# Changing a nanobody against a EutP/PduV family microcompartment system protein

Target, from Thermodesulfobacteriota: MKKTMLIGETRAGKSSLIRALSGEEFHSHRAMAVEYFGDFINTPGEFLENSRYYHALITSSADCDTLIMVQDATRNTSLFPPLFAPIFNRPVVGVISKMDAPNANAERAELFLRNAGARTIVPTSAKDGTGIDVLRDMLD

Starting nanobody, numbered sequentially along its chain: EVQLVESGGGLVQPGRSLTLSCAASGFRQMRGPTGWYRQAPGKQRELVAAIQPNLEKKADSVKGRFTISRDNAKNSIYLQMNSLRPEDTALYYCAANNVRHPEIYWGQGTQVTVSS

Backbone model:
């Protein structure tokens, strides 16, 4: 499986996505730390939320084969700035999380991810399994 | 001080071509990702094409018709737009993300109108 780094806002569902993809228990044990779990690199939401930490995201991305940008489907805003995905010089997959939520809006979340520069976008729910097999196949 | 200045917009007939230009001034060579966004009336702004030395990104709706390029000597990026359609009518913005000082720089925009 490709070494995969996850970037996303705090509470966007990165840990839940890792659990769904791996089939194993994963719990973040960290304040403000990059965490390695199997083939996954989990980054703190704070590294996206404060641009002064973008260098840590860029540095950590050297350890991965693929990036996942996680956008919560229930958010009406996005923290991914324009032209964010091209910063990393790695393939980027956009993942829409929380598609099971009644207020999920896939079209809005997709636009956010596309405007940040992601081309491949997968709607998912770690809760009901939507899109998890598709995403796992891309990471193989 | 960084400024981005777009040019090349105008009124054109469907099926024709335009080249948009974006000149950067007030700083040395741009070091980060650059690209073109557009905003049609009543729509949200969307990415049209982006360039970084290793990667090129395009919106699906314009893929294959629009080509982004960069001229580092002139500190400029270009958008070649072919086979224009009425739905390409929008205000087109140049953007740059400076990774040394992470800020988004925007131009004022240049209007492209595709109409019979």
């Amino acid at each position: 499986m490709k070494k995969t780094m996850l970037i996303g806002e705090t509470r966007a569902g990165k840990s839940s996505l890792i659990r769904a993809l791996s089939g194993e228990e994963f719990h973040s044990h960290r304040a403000m730390a990059v965490e390695y779990f199997g083939d996954f690199i989990n980054t703190p939401g704070e590294f996206l939320e404060n641009s002064r930490y973008y260098h840590a995201l860029i540095t950590s991305s050297a350890d991965c084969d693929t990036l996942i940008m996680v956008q919560d489907a229930t958010r009406n805003t996005s923290l991914f700035p324009p032209l964010f995905a091209p910063i990393f010089n790695r393939p980027v997959v956009g993942v829409i999380s929380k598609m099971d939520a009644p207020n999920a809006n896939a079209e809005r979340a997709e636009l956010f991810l596309r405007n940040a520069g992601a081309r491949t976008i997968v709607p998912t729910s770690a809760k009901d399994g939507t899109g998890i097999d598709v995403l796992r196949d891309m990471l193989d | 001080e960084v400024q981005l200045v777009e040019s090349g917009g105008g009124l054109v007939q469907p099926g024709r071509s335009l080249t948009l230009s974006c000149a950067a001034s007030g700083f040395r060579q741009m070091r980060g990702p650059t690209g073109w966004y557009r905003q049609a009336p009543g729509k949200q702004r969307e990415l049209v094409a982006a360039i970084q030395p290793n990667l090129e990104k395009k919106a699906d709706s314009v893929k294959g018709r629009f080509t982004i390029s960069r001229d580092n000597a002139k500190n400029s990026i270009y958008l070649q737009m072919n086979s224009l359609r009425p739905e390409d009518t929008a205000l087109y913005y140049c953007a740059a993300n400076n990774v040394r000082h992470p800020e988004i720089y925007w131009g004022q925009g240049t209007q492209v109108t595709v109409s019979s």

All structures and outcomes here are computed rather than measured, so real binding may differ.

## 1. T34E

Problem: What happens when the binder's CDR1 takes on a negative charge through T34E?

Solution: Predicted affinity falls sharply. T34 only grazes target L83, and with glutamate there the model cannot place the binder confidently. A longer, charged side chain may disturb the binder near this nonpolar spot. The starting design remains the incumbent.

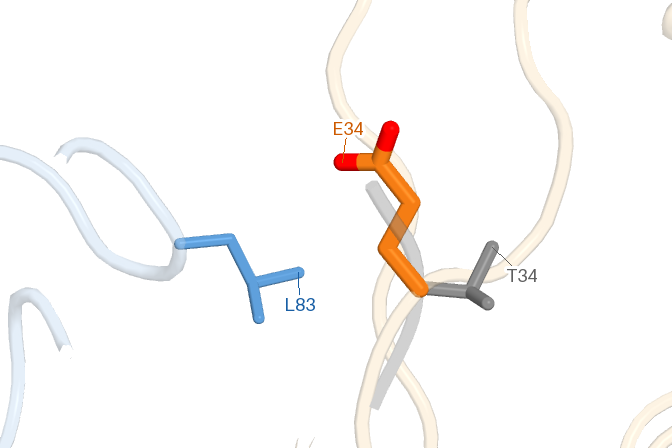
T34E overlaid on the incumbent's pose near target L83, with the old side chain gray, the new one orange and the target blue. Here and below, any dashes link polar atoms that lie close in one sampled model; the text follows the consensus of the predictions, so the two can differ.

## 2. L55R and P102G

Problem: How does a candidate with L55R in CDR2 and P102G in CDR3 compare?

Solution: It ranks higher and becomes the incumbent. Both positions actually lose contact: R55 gives up leucine's light touch on target N89, and G102 merely brushes target S51 where proline rested against target Y54.

The gains lie elsewhere. Binder P33 meets target L83, binder Q52 hydrogen-bonds to the backbone of target F88, and the backbone of binder S61 bonds to target R119. A more flexible CDR3 may let the binder settle differently, but neither change is tested alone.

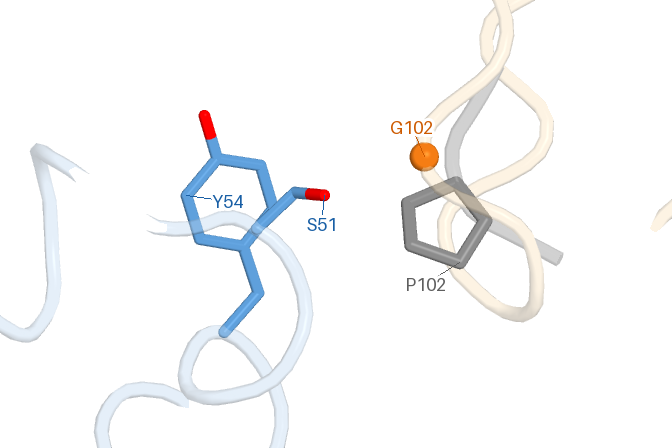
P102G with target S51 and Y54.

## 3. Q52W

Problem: What does Q52W, which puts a large aromatic ring in CDR2, do?

Solution: The candidate is much less likely to bind, by the model. Like glutamine, tryptophan lies against target P86, but its hydrogen bond goes to the backbone of that proline instead of target F88. Binder S61 also loses its bond to target R119. The ring may be too bulky to preserve the earlier arrangement.

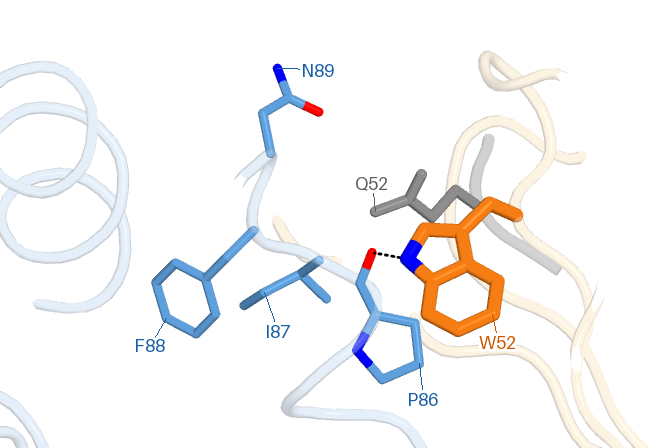
Q52W beside target P86, I87, F88 and N89.

## 4. N97M

Problem: N97M replaces a polar CDR3 side chain with a nonpolar one. How does it fare?

Solution: It ranks far lower. N97 hydrogen-bonds to the backbone of target P82 and sits against target L83, whereas the methionine candidate has no reliable pose. The long, flexible chain may sacrifice that bond without offering a good fit in return.

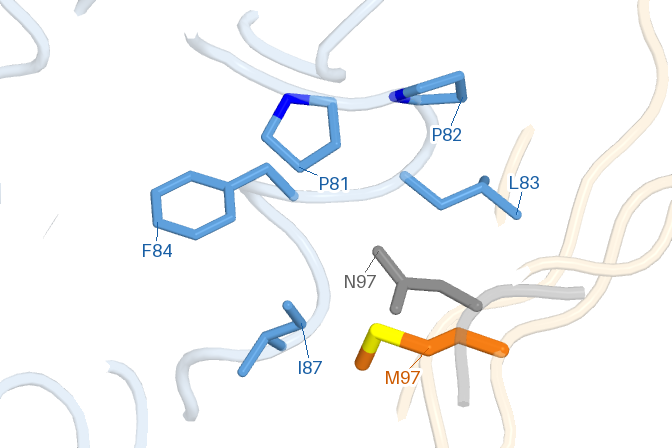
N97M overlaid on the incumbent's pose, with target P81 to F84 and I87.

## 5. N97L

Problem: What follows from N97L at the same position?

Solution: Predicted affinity rises, and this candidate is the new incumbent. Leucine gives up the hydrogen bond but nestles among target P81, L83 and I87. Since methionine fares badly here, leucine's branched shape probably matters along with its nonpolar character.

Binder A50 also gains contact with target P86, and the backbone of binder H101 bonds to target S51. In the framework, Q44 leaves target L111, and R45 and L47 lose their backbone bonds to target N115.

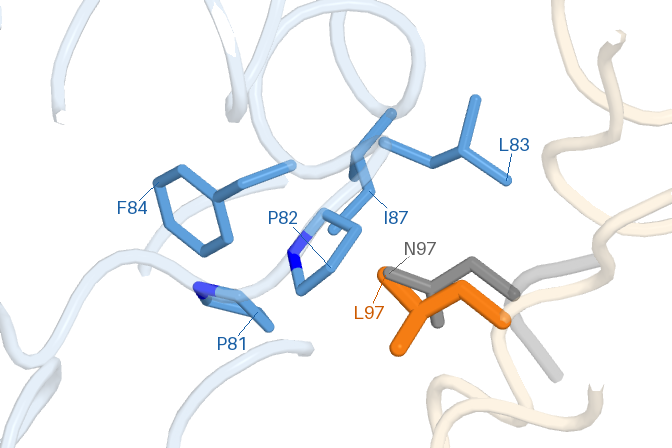
N97L with target P81 to F84 and I87.

## 6. A50V, L97Y, V99E and R100W

Problem: Where does A50V in CDR2, combined with L97Y, V99E and R100W in CDR3, leave the binder?

Solution: Predicted affinity is much lower. V50 adds target L83 to its contact with target P86, but Y97 keeps only target I87 of leucine's partners. E99 loses valine's contacts with target Y54 and I87, and W100 loses arginine's faint ones with target S51 and H55.

The framework contacts lost with N97L return, while the bonds to target F88 and S51 disappear. Charge at 99 plausibly suits its nonpolar surroundings poorly, though the four effects cannot be separated.

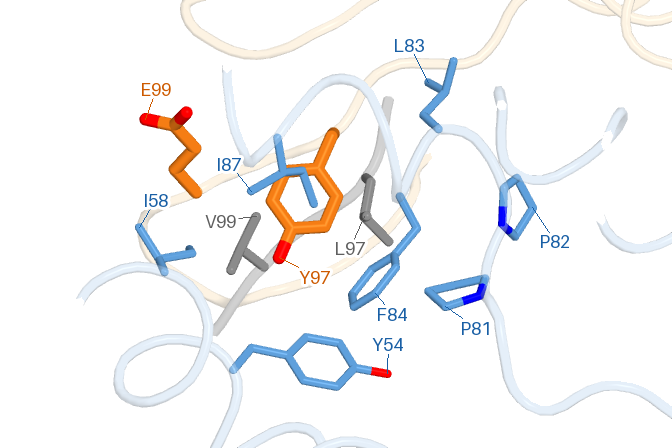
L97Y and V99E with target Y54, I58, P81 to F84 and I87.

## 7. P33L, I51L, P53Y and I104P

Problem: What comes of changing all three loops, with P33L in CDR1, I51L and P53Y in CDR2, and I104P in CDR3?

Solution: The candidate ranks far below the incumbent. L33 still meets target L83, P86 and I87, and P104 still meets target P82, but positions 51 and 53 lose their slight contacts around target P86.

Binder Q52 lets go of target P86 and F88, and binder Y37 of target P82. New contacts from framework Q44 and L47 apparently do not compensate, and this candidate alone cannot show which change is responsible.

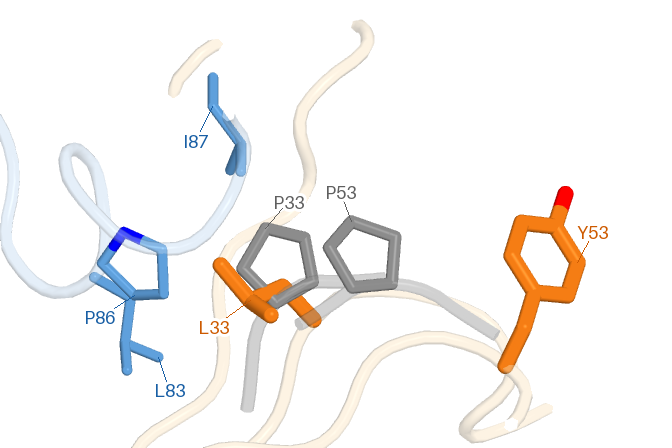
P33L and P53Y with target L83, P86 and I87.

## 8. G35I and H101Y

Problem: How does the model treat G35I in CDR1 together with H101Y in CDR3?

Solution: Predicted affinity falls steeply. In the incumbent, G35 lightly touches target L83 and the H101 backbone bonds to target S51. The candidate has no dependable pose to compare. There may be little room for a side chain at 35, although H101Y could also contribute.

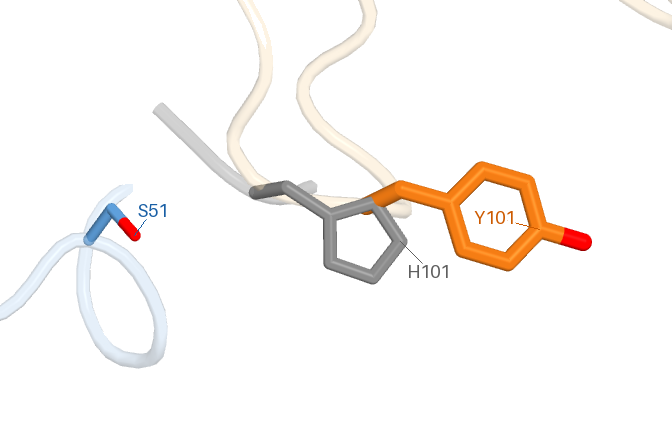
H101Y overlaid on the incumbent's pose near target S51.

## 9. Q52I

Problem: What is the effect of Q52I, a branched, nonpolar replacement in CDR2?

Solution: By the model, the candidate is less likely to bind. Isoleucine stays against target P86, but its side chain cannot hydrogen-bond to the backbone of target F88, which may explain the decline. Binder L97 also loses target I87, while binder Q44 regains target L111.

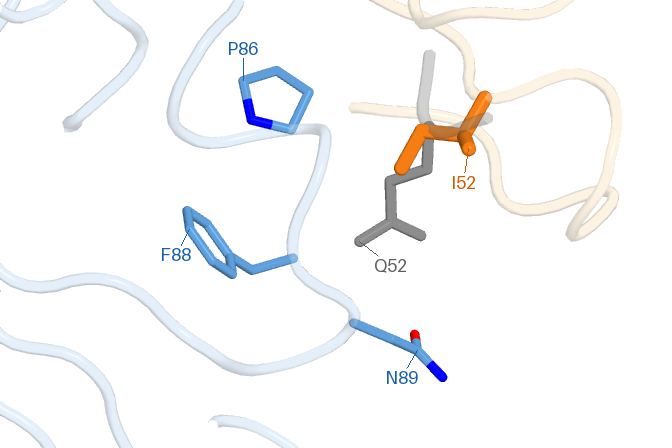
Q52I beside target P86, F88 and N89.

## 10. R31D

Problem: R31D reverses a charge in CDR1. Where does it rank?

Solution: It ranks about the same, and the incumbent stays. Neither side chain makes lasting contact with the target. Binder Q52 stops resting on target P86 and binder L97 on target I87, which suggests that these two contacts are dispensable.

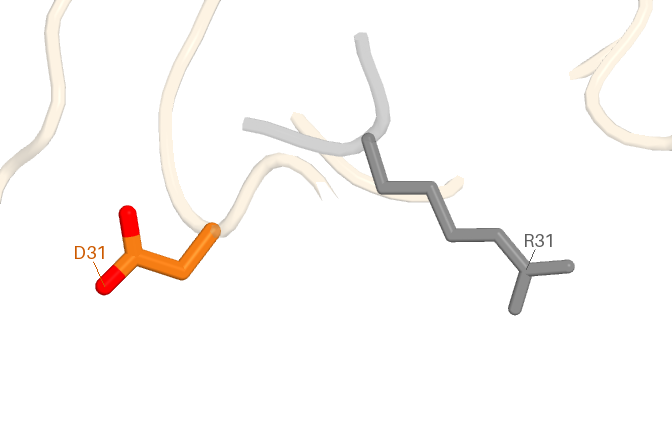
R31D with the incumbent overlaid on the candidate's pose and no target residue near enough to draw.

## 11. A96F and L97W

Problem: What happens when A96F and L97W place neighboring aromatic rings in CDR3?

Solution: Predicted affinity is far lower. The incumbent's A96 skims target L83 and its L97 fits against target P81, L83 and I87, but the model finds no convincing placement for the candidate. Crowding from one or both rings is a reasonable inference.

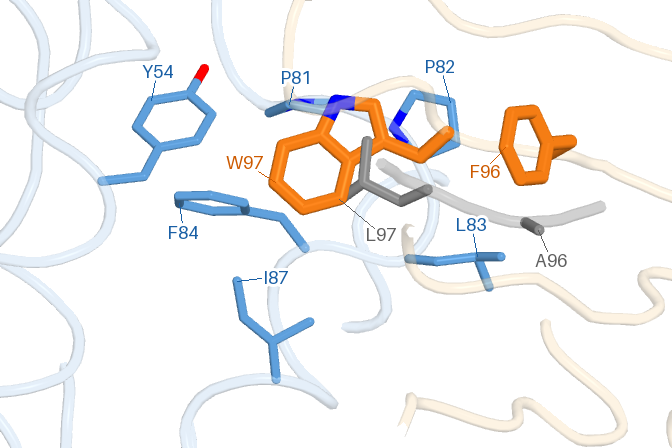
L97W and A96F with target Y54, P81 to F84 and I87.

## 12. V99L and H101T

Problem: How do V99L and H101T, both in CDR3, affect the design?

Solution: Predicted affinity is essentially unchanged, and the pair is not kept. L99 retains target I87 and trades target Y54 for I58, while binder L97 loses target I87. T101 preserves the bond to target S51, understandably, since that bond uses the binder's backbone.

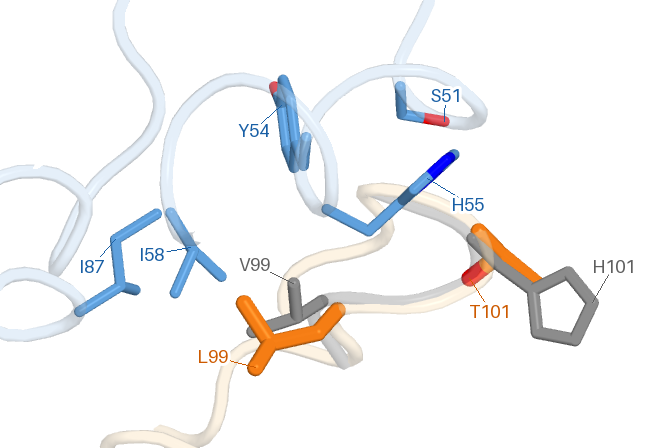
V99L and H101T with target S51, Y54, H55, I58 and I87.

## 13. P53Y

Problem: What does the CDR2 change P53Y do on its own?

Solution: It makes the design much less likely to bind, by the model. Proline only brushes target P86 and I87, and tyrosine finds no stable partner. The pose shifts, binder Q52 loses target P86 and F88, and binder L97 loses target I87.

Proline may hold CDR2 in a shape that presents its neighbor to the target. This change could also account for much of the result for candidate 7.

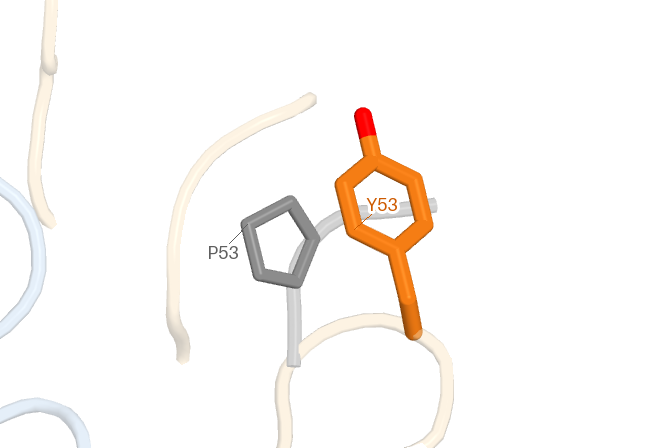
P53Y with the incumbent overlaid on the candidate's pose and no target residue within drawing range.

## 14. Q52I, K58Y, H101T and I104G

Problem: How does a candidate fare with Q52I and K58Y in CDR2 plus H101T and I104G in CDR3?

Solution: Predicted affinity is higher, and all four changes enter the incumbent. In a shifted pose, I52 lacks the bond to target F88 but lies against both target P86 and I87. Position 58 has no steady contact before or after, T101 keeps the backbone bond to target S51, and G104 only grazes target P82, where isoleucine sat closely.

Framework Q44 gains target E110 and R114, and framework L47 gains target P86. Binder Y37, L97 and V99 lose target P82, I87 and Y54, respectively. Because Q52I alone ranks lower, the gain seems to depend on its companions, perhaps through the new pose.

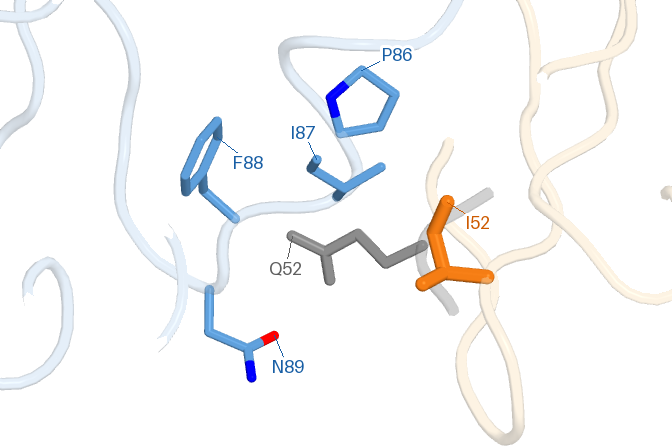
Q52I with target P86, I87, F88 and N89.

## 15. P33V

Problem: What results from P33V in CDR1?

Solution: The ranking hardly moves, so the incumbent keeps P33. Valine covers target L83 and I87 as proline does, and binder V99 regains target Y54. A compact nonpolar side chain appears sufficient here.

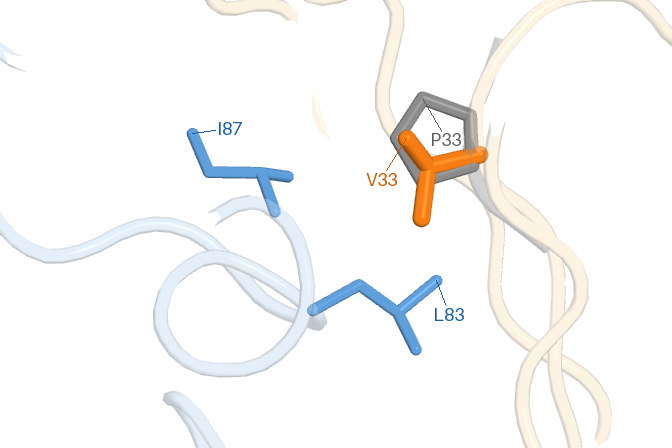
P33V beside target L83 and I87.

## 16. A95W and A96Y

Problem: How does the binder respond to A95W and A96Y at the base of CDR3?

Solution: Its predicted affinity falls a long way. A95 sits against target L83, and A96 lightly touches target P82 and L83. With both enlarged, the binder's placement becomes uncertain, probably because this region has too little room for the rings.

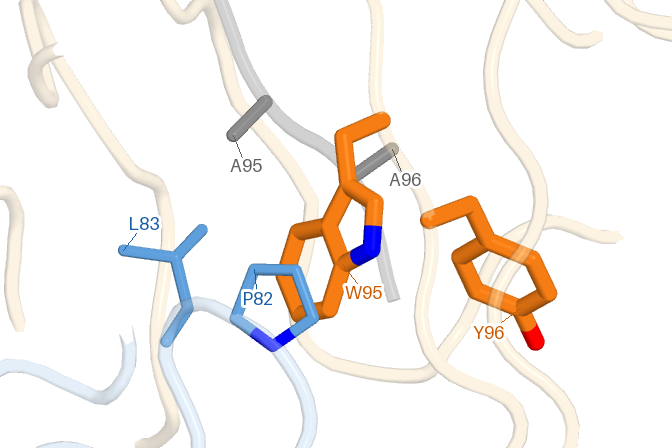
A95W and A96Y with target P82 and L83.

## 17. T34I, L97I, R100F and Y105D

Problem: What is the outcome of T34I in CDR1 with L97I, R100F and Y105D in CDR3?

Solution: This candidate ranks much lower. The pose shifts, and none of the new residues holds a steady contact. Position 97 loses target P81 and L83, position 100 loses its backbone bond to target S51, and positions 34 and 105 lose faint contacts with target L83 and P82, respectively.

Binder A95 also leaves target L83, and binder R55 loses the hydrogen bond it makes to target N89 in the incumbent. The contacts do not reveal which change causes the shift.

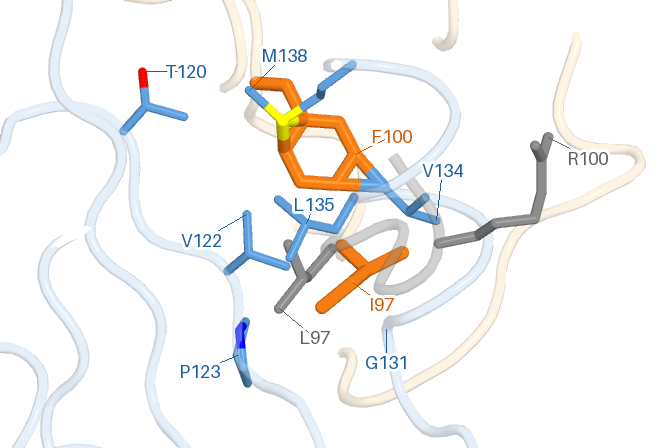
L97I and R100F with the incumbent overlaid on the candidate's pose, near target residues including V122, P123, V134 and L135.

## 18. G35P, I52F, R55K and G102P

Problem: What happens with G35P in CDR1, I52F and R55K in CDR2, and G102P in CDR3?

Solution: The model finds binding far less likely. In the incumbent, I52 rests on target P86 and I87, R55 bonds to target N89, and both glycines touch the target lightly. The candidate yields no trustworthy pose. Prolines may strain the backbone and phenylalanine may crowd position 52, but neither explanation is isolated.

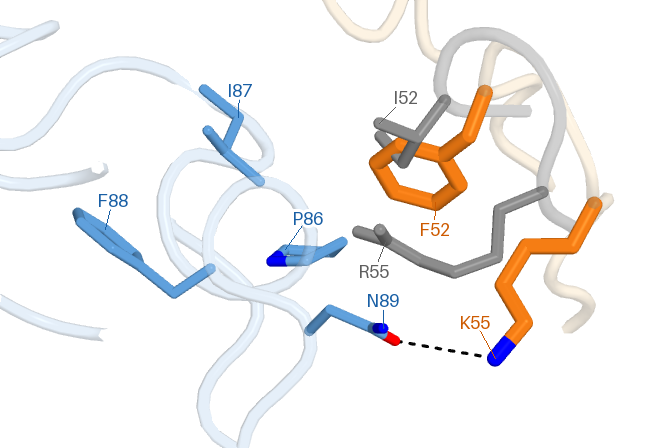
I52F and R55K with target P86, I87, F88 and N89.

## What the predictions favor

Candidate 14 is the best overall and ranks far higher than the start. It carries Q52I, L55R, K58Y, N97L, H101T, P102G and I104G.

Final sequence: EVQLVESGGGLVQPGRSLTLSCAASGFRQMRGPTGWYRQAPGKQRELVAAIIPNREKYADSVKGRFTISRDNAKNSIYLQMNSLRPEDTALYYCAALNVRTGEGYWGQGTQVTVSS

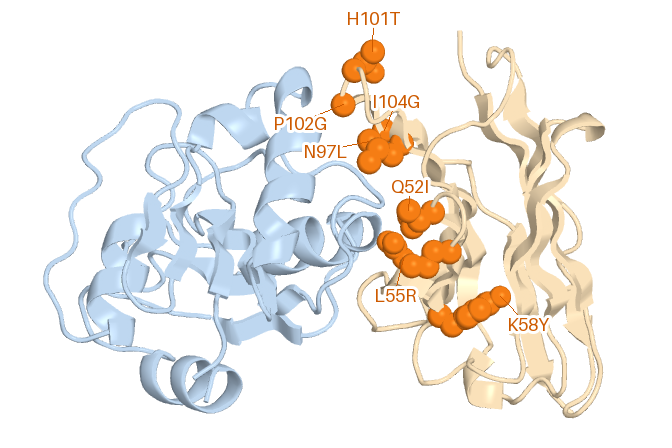
The final complex, with the target pale blue, the binder pale orange and side chains that differ from the start as orange spheres.

The confidently predicted interface centers on the target's nonpolar P81, P82, L83, P86 and I87. The predictions favor covering these with modestly sized binder side chains: leucine at 97, proline or valine at 33, and alanine at 50 and 95. At 52, glutamine is preferred in the earlier pose, while isoleucine serves in the final combination.

The binder's framework extends this surface, with Y37 on target L83 and N115, W106 on target P82 and N115, L47 on target P86 and G117, and Q44 on target E110, L111 and R114. Polar contacts surround it. Binder E46 forms a salt bridge with target R119, binder R55 bonds to target N89, binder K57 bonds to the backbone of target P86 and F88, and the binder's backbone at 100 and 101 bonds to target S51.

The predictions also favor keeping binder T34 and P53 despite their slight contacts, and avoiding tryptophan at 52 and methionine at 97. On weaker evidence from combined changes, they disfavor aromatic rings at 95 to 97, a negative charge at 99 and replacement of G35.